The nanobody covered a patch of a Bacillales octanoyltransferase where an exposed strand edge ran between a hydrophobic stretch of helix and loops rich in glycine and charged residues. All structures here were computed, and the effect of each edit was inferred from those predictions, not measured.

Target sequence: MDKVAEGGEKGLRAYVCQELDYEIALRWQKDLVAKRKSGEIEDTLILLEHPPTYTMGSDQKWDHLLYPQDFLKSQGFSICKCDRGGDITYHGPGQLVVYPIIRLRDSGLTPIGYVRLLEQIICDVLTMYNLEGQRKEGYPGVWLEDCKICAIGIGISRGVTFHGLALNVNPDLTHFQNIVPCGLAKFGVTSLARELGFSPEMFIVKQQIIASFERNLNVKCRVSIDQRMSGGVRHENGSEEKSVALP

Starting nanobody: QVQLQESGGGLVQAGDSLRLSCAASGRIPSIDVMGWFRQAPGKEREFVAASGSGTYYADSVKGRFTISRNNAKNTVYLQMNSLKPEDTAVYYCVANEFYIEGDEDSADFYDYWGQGTQVTVSS

This is the structural model for those sequences.
């Protein structure tokens, strides 16, 4: 059984999941945000993958989706609206999504400082693969030359973050061809698999990401792994219980 | 780097109207929220209005002030009607490129601030 916040000391908990439906994960984030606002839980990470999904943020520039929605749905893609900043993006198997639910005041971070922290967290992981991730002013995310390897888009509600980052480990990069790349058409996408010539194990990348969060936030992370979570609802009290409940 | 430039301040009499403008310039990827704070002499900065996913107003100005926005020009406007001496302050334009919900009234969450424009309302 996983514990919630302990006596006001700073902590971090990560829920390591497999594949989860985007809208179910969004409702889960909203539940965690509410609990974090009230202090019922400590800062929390969700690490997961999504089924093939296009998401539109607050810009609502639907002409950046290059095919009719009905066609993409017939090809097995979901299309969702969401309450993060930014334009349309893609999530799918092989892309590691991390949703940090963090009360920014506790870390002394402004919104832009938080985005820079997420970028640094990813850059640190990339150095473990001898890759030098870069920032591009005006274009949140982590880049290798003119190709994005990690998308970053956040929301903040009463000082608590949601949404977060999506690191391309080994997704089907052709799925990005169905959208206009965020910002300008001259930029591309890449992945760890493309850059390395082989795909690291997703489980290993999840561990590296958690360790990078620990180092950059100067906190120890307690990890809950739920191997039954796949596109479905997670509820409280799996075996020793370490399971994630959805409202 | 985003720079915010206010204009439209001045000296008016109670009951008058003023319209403030604020244009964002520089390297601007996407500005999600723009708004206004103000600071009266001897007081702390206080929230006035914001335009993001919706429009939000401080209780003290609701019904008298109207915020509007031209996203193509990255410009926000504040129409201030029925001005009172209590509205006398330096008005600061603020902006953030990230989605903010429920924190529109918190100065700590705006990364970009203009230099301010003085509004003085005489009785």
């Amino acid at each position: 059984m996983d514990k919630v916040a302990e006596g006001g000391e700073k902590g971090l908990r990560a829920y390591v999941c497999q594949e989860l439906d985007y809208e179910i994960a969004l409702r889960w984030q909203k539940d965690l945000v509410a609990k974090r606002k009230s202090g019922e839980i400590e800062d929390t990470l969700i690490l997961l993958e999504h089924p093939p999904t296009y998401t539109m943020g607050s810009d609502q520039k639907w002409d950046h989706l290059l095919y009719p929605q009905d066609f993409l749905k017939s090809q097995g893609f979901s299309i969702c609206k969401c309450d993060r900043g930014g334009d349309i993006t893609y999530h799918g198997p092989g892309q590691l999504v991390v949703y940090p639910i963090i009360r920014l005041r506790d870390s002394g971070l402004t919104p832009i400082g938080y985005v820079r922290l997420l970028e640094q967290i990813i850059c640190d992981v990339l150095t473990m693969y001898n890759l030098e991730g870069q920032r591009k002013e005006g274009y949140p995310g982590v880049w290798l030359e003119d190709c994005k390897i990690c998308a970053i888009g956040i929301g903040i509600s009463r000082g608590v973050t949601f949404h977060g980052l999506a690191l391309n480990v080994n997704p089907d990069l052709t799925h990005f061809q169905n959208i206009v790349p965020c910002g300008l058409a001259k930029f591309g996408v890449t992945s760890l698999a493309r850059e390395l010539g082989f795909s690291p194990e997703m489980f290993i990348v999840k561990q590296q990401i958690i360790a990078s969060f620990e180092r950059n936030l100067n906190v120890k992370c307690r990890v809950s792994i739920d191997q039954r979570m796949s596109g479905g609802v997670r509820h409280e009290n799996g075996s020793e219980e370490k399971s994630v409940a959805l409202p | 780097q985003v720079q915010l430039q206010e204009s439209g301040g001045g000296l008016v009499q109670a009951g008058d109207s003023l319209r403030l403008s604020c244009a964002a310039s520089g390297r601007i990827p996407s500005i999600d929220v723009m708004g206004w704070f103000r600071q009266a002499p001897g007081k702390e900065r206080e929230f006035v209005a914001a335009s993001g996913s919706g429009t939000y107003y401080a209780d003290s100005v609701k019904g008298r002030f109207t915020i509007s926005r031209n996203n193509a020009k990255n410009t926000v406007y504040l129409q201030m009607n029925s001005l009172k001496p209590e509205d006398t302050a330096v008005y600061y334009c603020v902006a953030n490129e990230f989605y903010i919900e429920g924190d529109e009234d918190s100065a700590d969450f705006y990364d970009y601030w203009g230099q301010g424009t003085q509004v003085t309302v005489s009785s």

Numbering is sequential along each chain. At the start, CDR3 made most of the contacts. Binder Y99 and E101 paired backbone to backbone with the target's I156–R158 segment, while binder F98 lay against target P111, I112, V115 and I154.

Round 1 made I28->L + D111->E and was predicted to improve binding. In CDR1, L28 grazed target K61. In CDR3, the longer E111 still touched target I112 but gave up hydrogen bonds to its backbone and to T110. The pose shifted, drawing binder F98 off target I112 and V115. These contacts did not explain the gain, but both edits entered the running best.

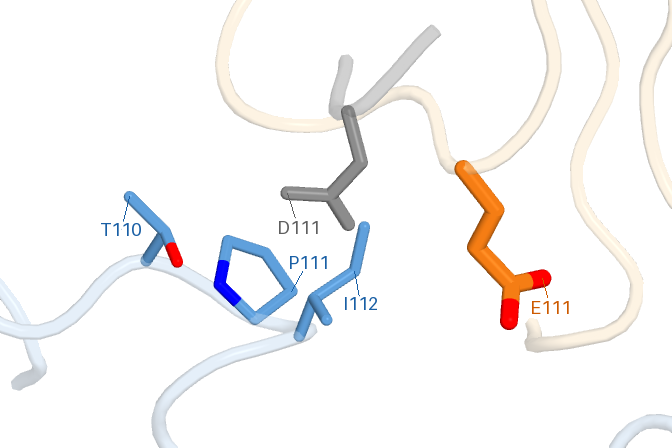
D111->E beside target T110, P111 and I112, with the old side chain gray, the new one orange and target residues blue. Each close-up shows one of several predicted models, with close polar atoms joined by dashes; the discussion ignores those that don't recur across predictions.

Round 2, S30->K + G102->V, was predicted to be very damaging. Binder S30 had hydrogen-bonded to target D59 and rested on G86, while binder G102 only brushed target R158. Lysine might have suited the acidic neighbor, but the variant had no reliable placement in which to judge it. The pair was dropped.

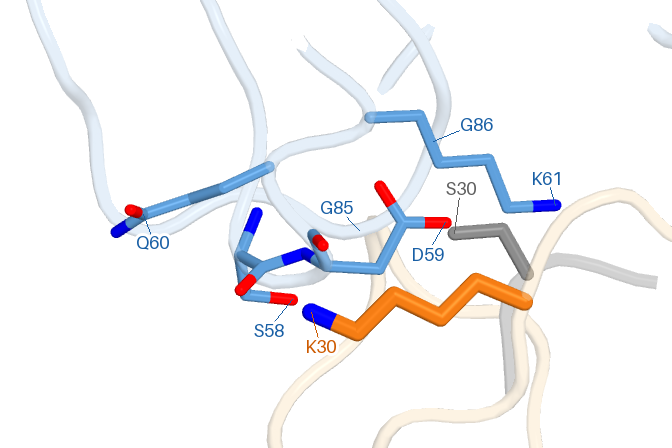
S30->K laid onto the earlier pose, near target S58, D59 and G86.

Round 3 tried F109->D + E111->D, which was predicted to impair binding severely. It removed a CDR3 ring lying against target P111, I156 and G159 and shortened the acid beside I112. Lost hydrophobic contact may have mattered in this setting, but the complex was too uncertain to tell. Neither edit was kept.

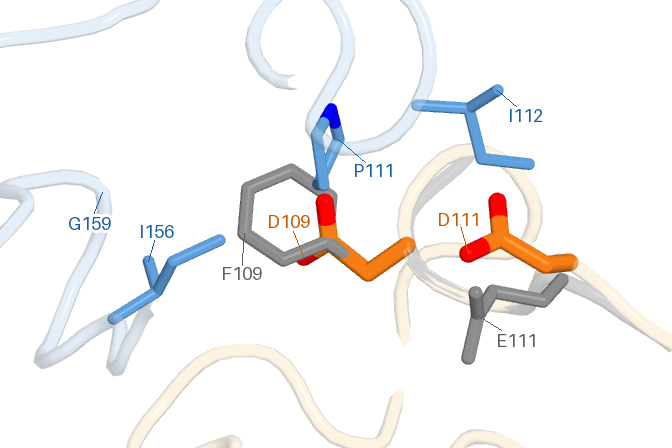
F109->D + E111->D laid onto the earlier pose, with target P111, I112, I156 and G159.

In round 4, G102->L + Y110->D was predicted to be highly harmful and was discarded. Neither original residue had a firm target contact, and no dependable pose emerged. An effect on the shape of CDR3 was possible, though the contacts offered no explanation.

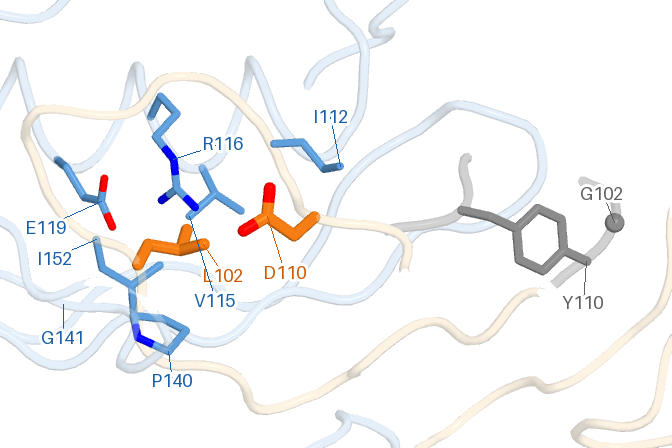
G102->L + Y110->D laid onto the earlier pose, with target I112, V115, R116 and P140.

Round 5 combined F98->V + E111->Y, and binding was predicted to suffer greatly. Valine offered less reach than the ring that had met target P111, I154 and I156, while tyrosine added bulk beside I112. With the docking unresolved, neither could be singled out, and the running best stood.

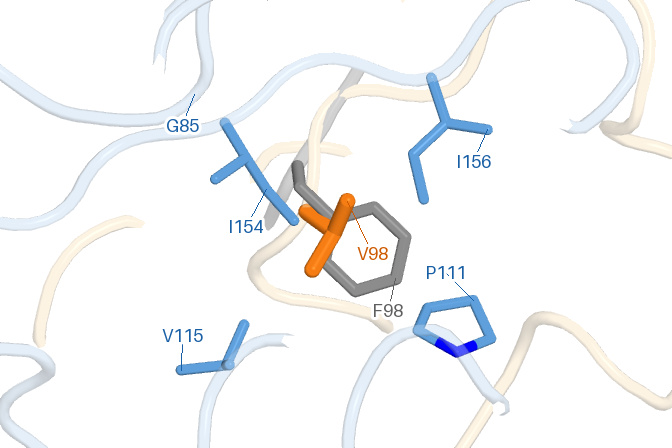
F98->V with target P111, V115, I154 and I156.

Round 6, R27->H + E101->N + D103->V, was also predicted to do serious harm. Binder R27 had leaned on target Y139, E101 had paired with the backbone of target I156 and R158, and D103 had hydrogen-bonded to that of R158 and G159. Removing two acids near an arginine might have contributed, but no trustworthy pose was available to check. The set was rejected.

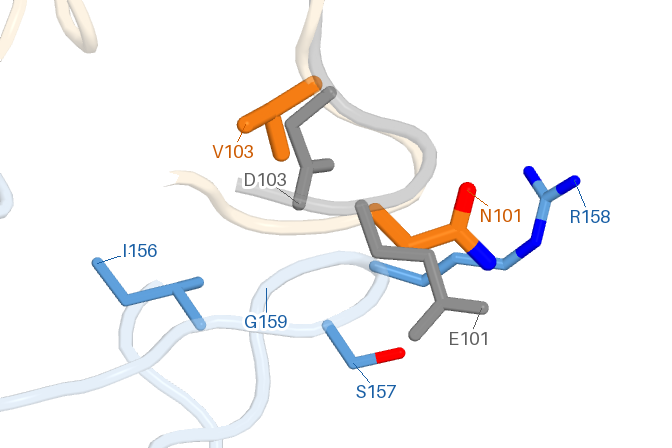
E101->N + D103->V laid onto the earlier pose, along target I156, S157, R158 and G159.

Round 7 brought R27->N + G102->T and was predicted to impair binding sharply. It shortened the side chain resting on target Y139 and added a branched one near R158. The placement was again uncertain, leaving the cause open and the running best unchanged.

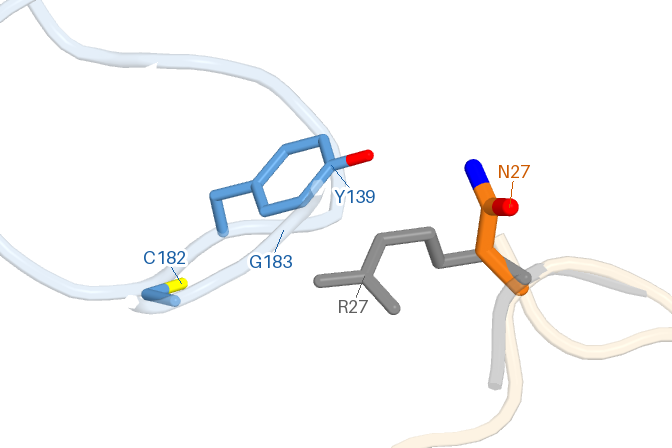
R27->N laid onto the earlier pose, near target Y139, C182 and G183.

Round 8, L28->Y + Y99->V, was predicted to be harmful. Binder Y28 gained a hydrogen bond to target K61. Binder V99 kept the backbone pairing with target I156 and the contact with R84, but no longer reached D83 or F162. The lost packing plausibly outweighed the new bond, and both edits were left behind.

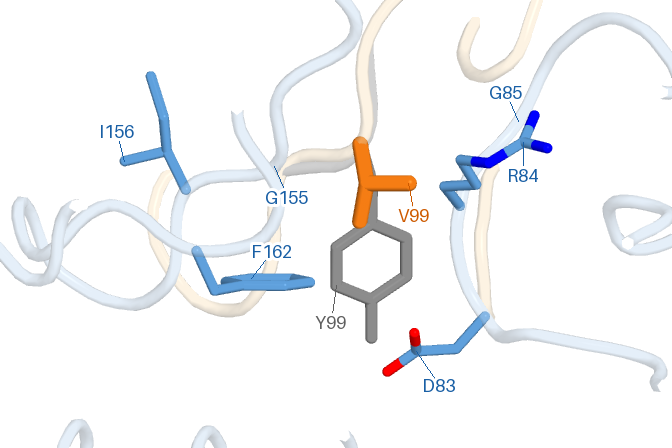
Y99->V with target D83, R84, I156 and F162.

In round 9, G102->V + F109->D + E111->D was predicted to be advantageous. Binder D109 lay against target I156 and R158 and took over from binder D103 in hydrogen-bonding to the backbone of R158 and G159. The restored D111 touched target P111 and regained its bond to the I112 backbone. Short carboxylates suit such exposed amide groups.

This variant differed from round 3 only by V102, which made no lasting target contact, so the valine presumably acted through loop shape. Its poor showing in round 2 suggested that the benefit depended on its partners. All three edits were carried forward.

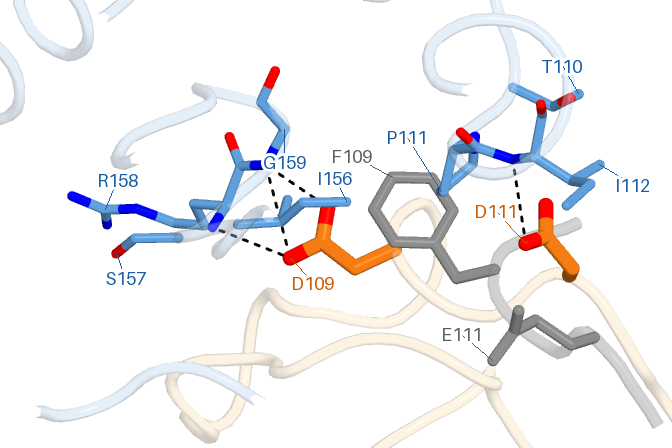
F109->D + E111->D with target P111, I112, R158 and G159.

Round 10 made S30->K + F98->G + D105->S and was predicted to improve binding greatly. Position 30, by then out of contact, gained a salt bridge to target D59. Binder D32 also approached that like charge, but gained hydrogen bonds to target S58 and the G86 backbone. Binder G98 gave up the ring's hydrophobic contacts, and S105 lost a salt bridge to target R158.

CDR3 also slid along the strand: binder Y99 now paired with target I154, and binder D103 with I156. Replacing the ring with a flexible glycine may have allowed this new register, although no edit was tested alone. This became the running best.

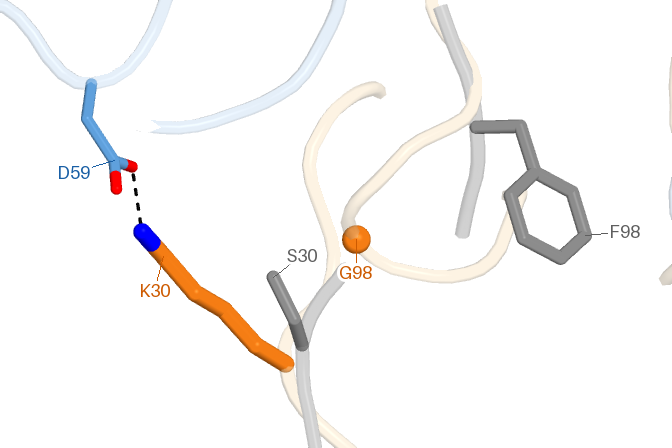
F98->G + S30->K with target D59, the old binder laid onto the new pose.

Round 11, E97->R + S106->Y, was predicted to be strongly damaging. Binder Y106 gained contact with target R158, but binder R97 put a positive charge beside target R116, where an acid had been. Repulsion was a plausible cause, and binder D32 also lost its bond to target G86. The edits were not retained.

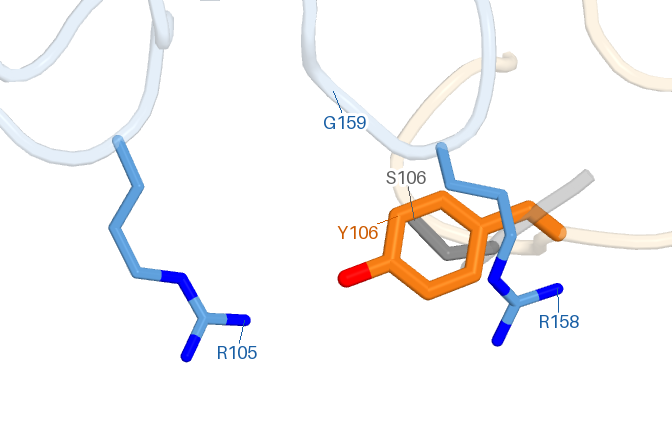
S106->Y near target R105, R158 and G159.

Round 12 introduced Y99->R + D103->I and was predicted to be helpful. Binder Y99 had touched target I112, V115 and P140 and hydrogen-bonded to R116. The arginine instead lay along target G85, G86, P140 and I152, bonding to the I152 backbone and keeping the I154 pairing, despite the nearby positive charges of R84 and K148.

Binder I103 gave up a salt bridge to target K30 but removed an acid from beside target D83. It packed there and on S157 and F162, still paired with I156. Relief of repulsion and a nonpolar partner for F162 may both have helped. Both edits joined the running best.

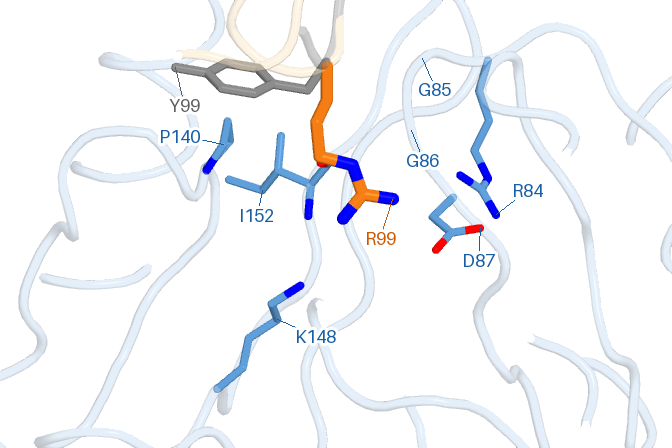
Y99->R among target R84, G85, G86, P140, K148 and I152.

Round 13, I100->S + S105->P, was predicted to weaken binding substantially and was set aside. Binder I100 had occupied the hydrophobic patch of target P111, I112, V115, I154 and I156, whereas serine reached only I154. Uncovering this patch was the likeliest cause, though proline may also have strained the loop, since binder E104 stopped packing against target S157.

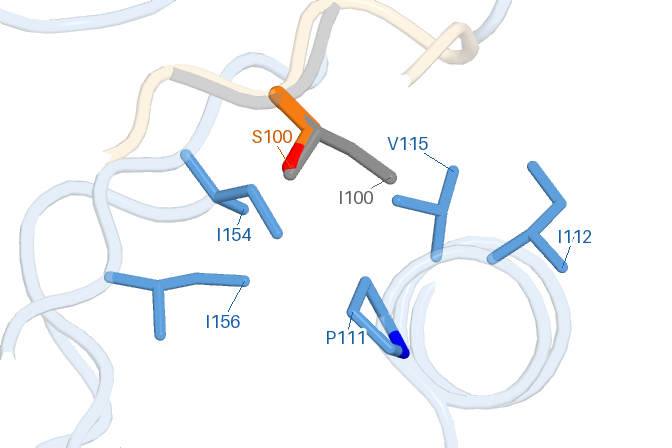
I100->S with target P111, I112, V115, I154 and I156.

In round 14, G98->A + Y110->F + D111->Q was predicted to be very harmful. Binder A98 met target P140, and position 110 still only skimmed P111. Binder Q111 bonded to target T110 but lost P111 and the I112 backbone bond, while binder R99 left target G85. The missing acid or the stiffer loop could have been responsible. None was adopted.

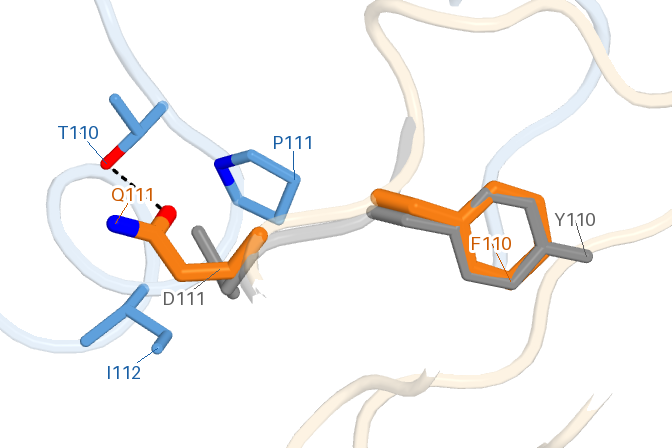
D111->Q + Y110->F beside target T110, P111 and I112.

Round 15, I103->V + S105->R + Y110->H, was predicted to impair binding heavily. The smaller V103 held on to target I156 and F162 but lost D83 and S157. Binder R105 found no stable partner, and H110 remained marginal. Binder D32 and R99 lost bonds to the backbone of target G86 and I152, respectively, suggesting a wider loosening. The running best stayed.

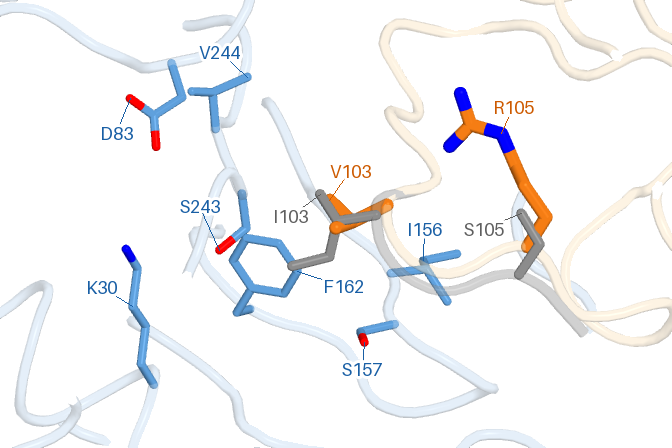
I103->V + S105->R with target K30, D83, I156, S157 and F162.

The best design overall came from round 12, with a confidently modelled interface and predicted binding far better than the start. It carried I28->L + S30->K + F98->G + Y99->R + G102->V + D103->I + D105->S + F109->D, with D111 restored.

Final nanobody: QVQLQESGGGLVQAGDSLRLSCAASGRLPKIDVMGWFRQAPGKEREFVAASGSGTYYADSVKGRFTISRNNAKNTVYLQMNSLKPEDTAVYYCVANEGRIEVIESSADDYDYWGQGTQVTVSS

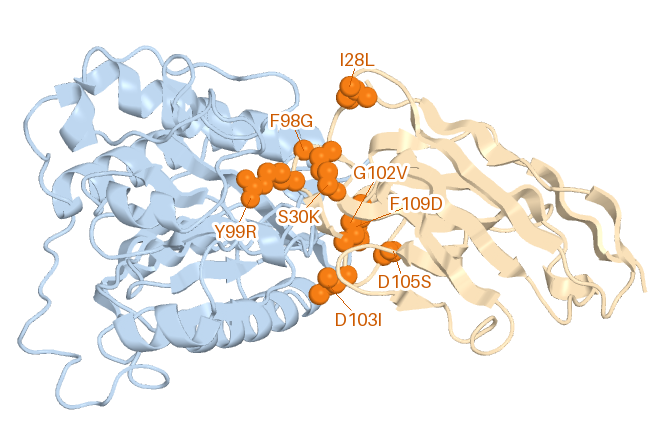
The final complex, with the target pale blue, the binder pale orange and side chains differing from the start as orange spheres.

The predictions favored a CDR3 whose backbone paired with target I154, I156 and R158, here through binder positions 99, 101, 103 and 104. They favored sizeable hydrophobic side chains at binder 100, covering target P111, I112 and V115, and at 103, against target F162. Short acids at binder 109 and 111 suited the exposed backbone of target R158, G159 and I112, and a long arginine at 99 reached target I152. Around the rim, binder R27, K30, E104 and D108 formed salt bridges with target E137, D59, K37/R158 and R105, respectively.

In this register, the predictions disfavored variants that shrank binder 100 or 103, placed a positive charge at 97 beside target R116, or replaced G98 and D111. Each of those changes came with others, however, and several edits that fared badly in one combination were favored in another.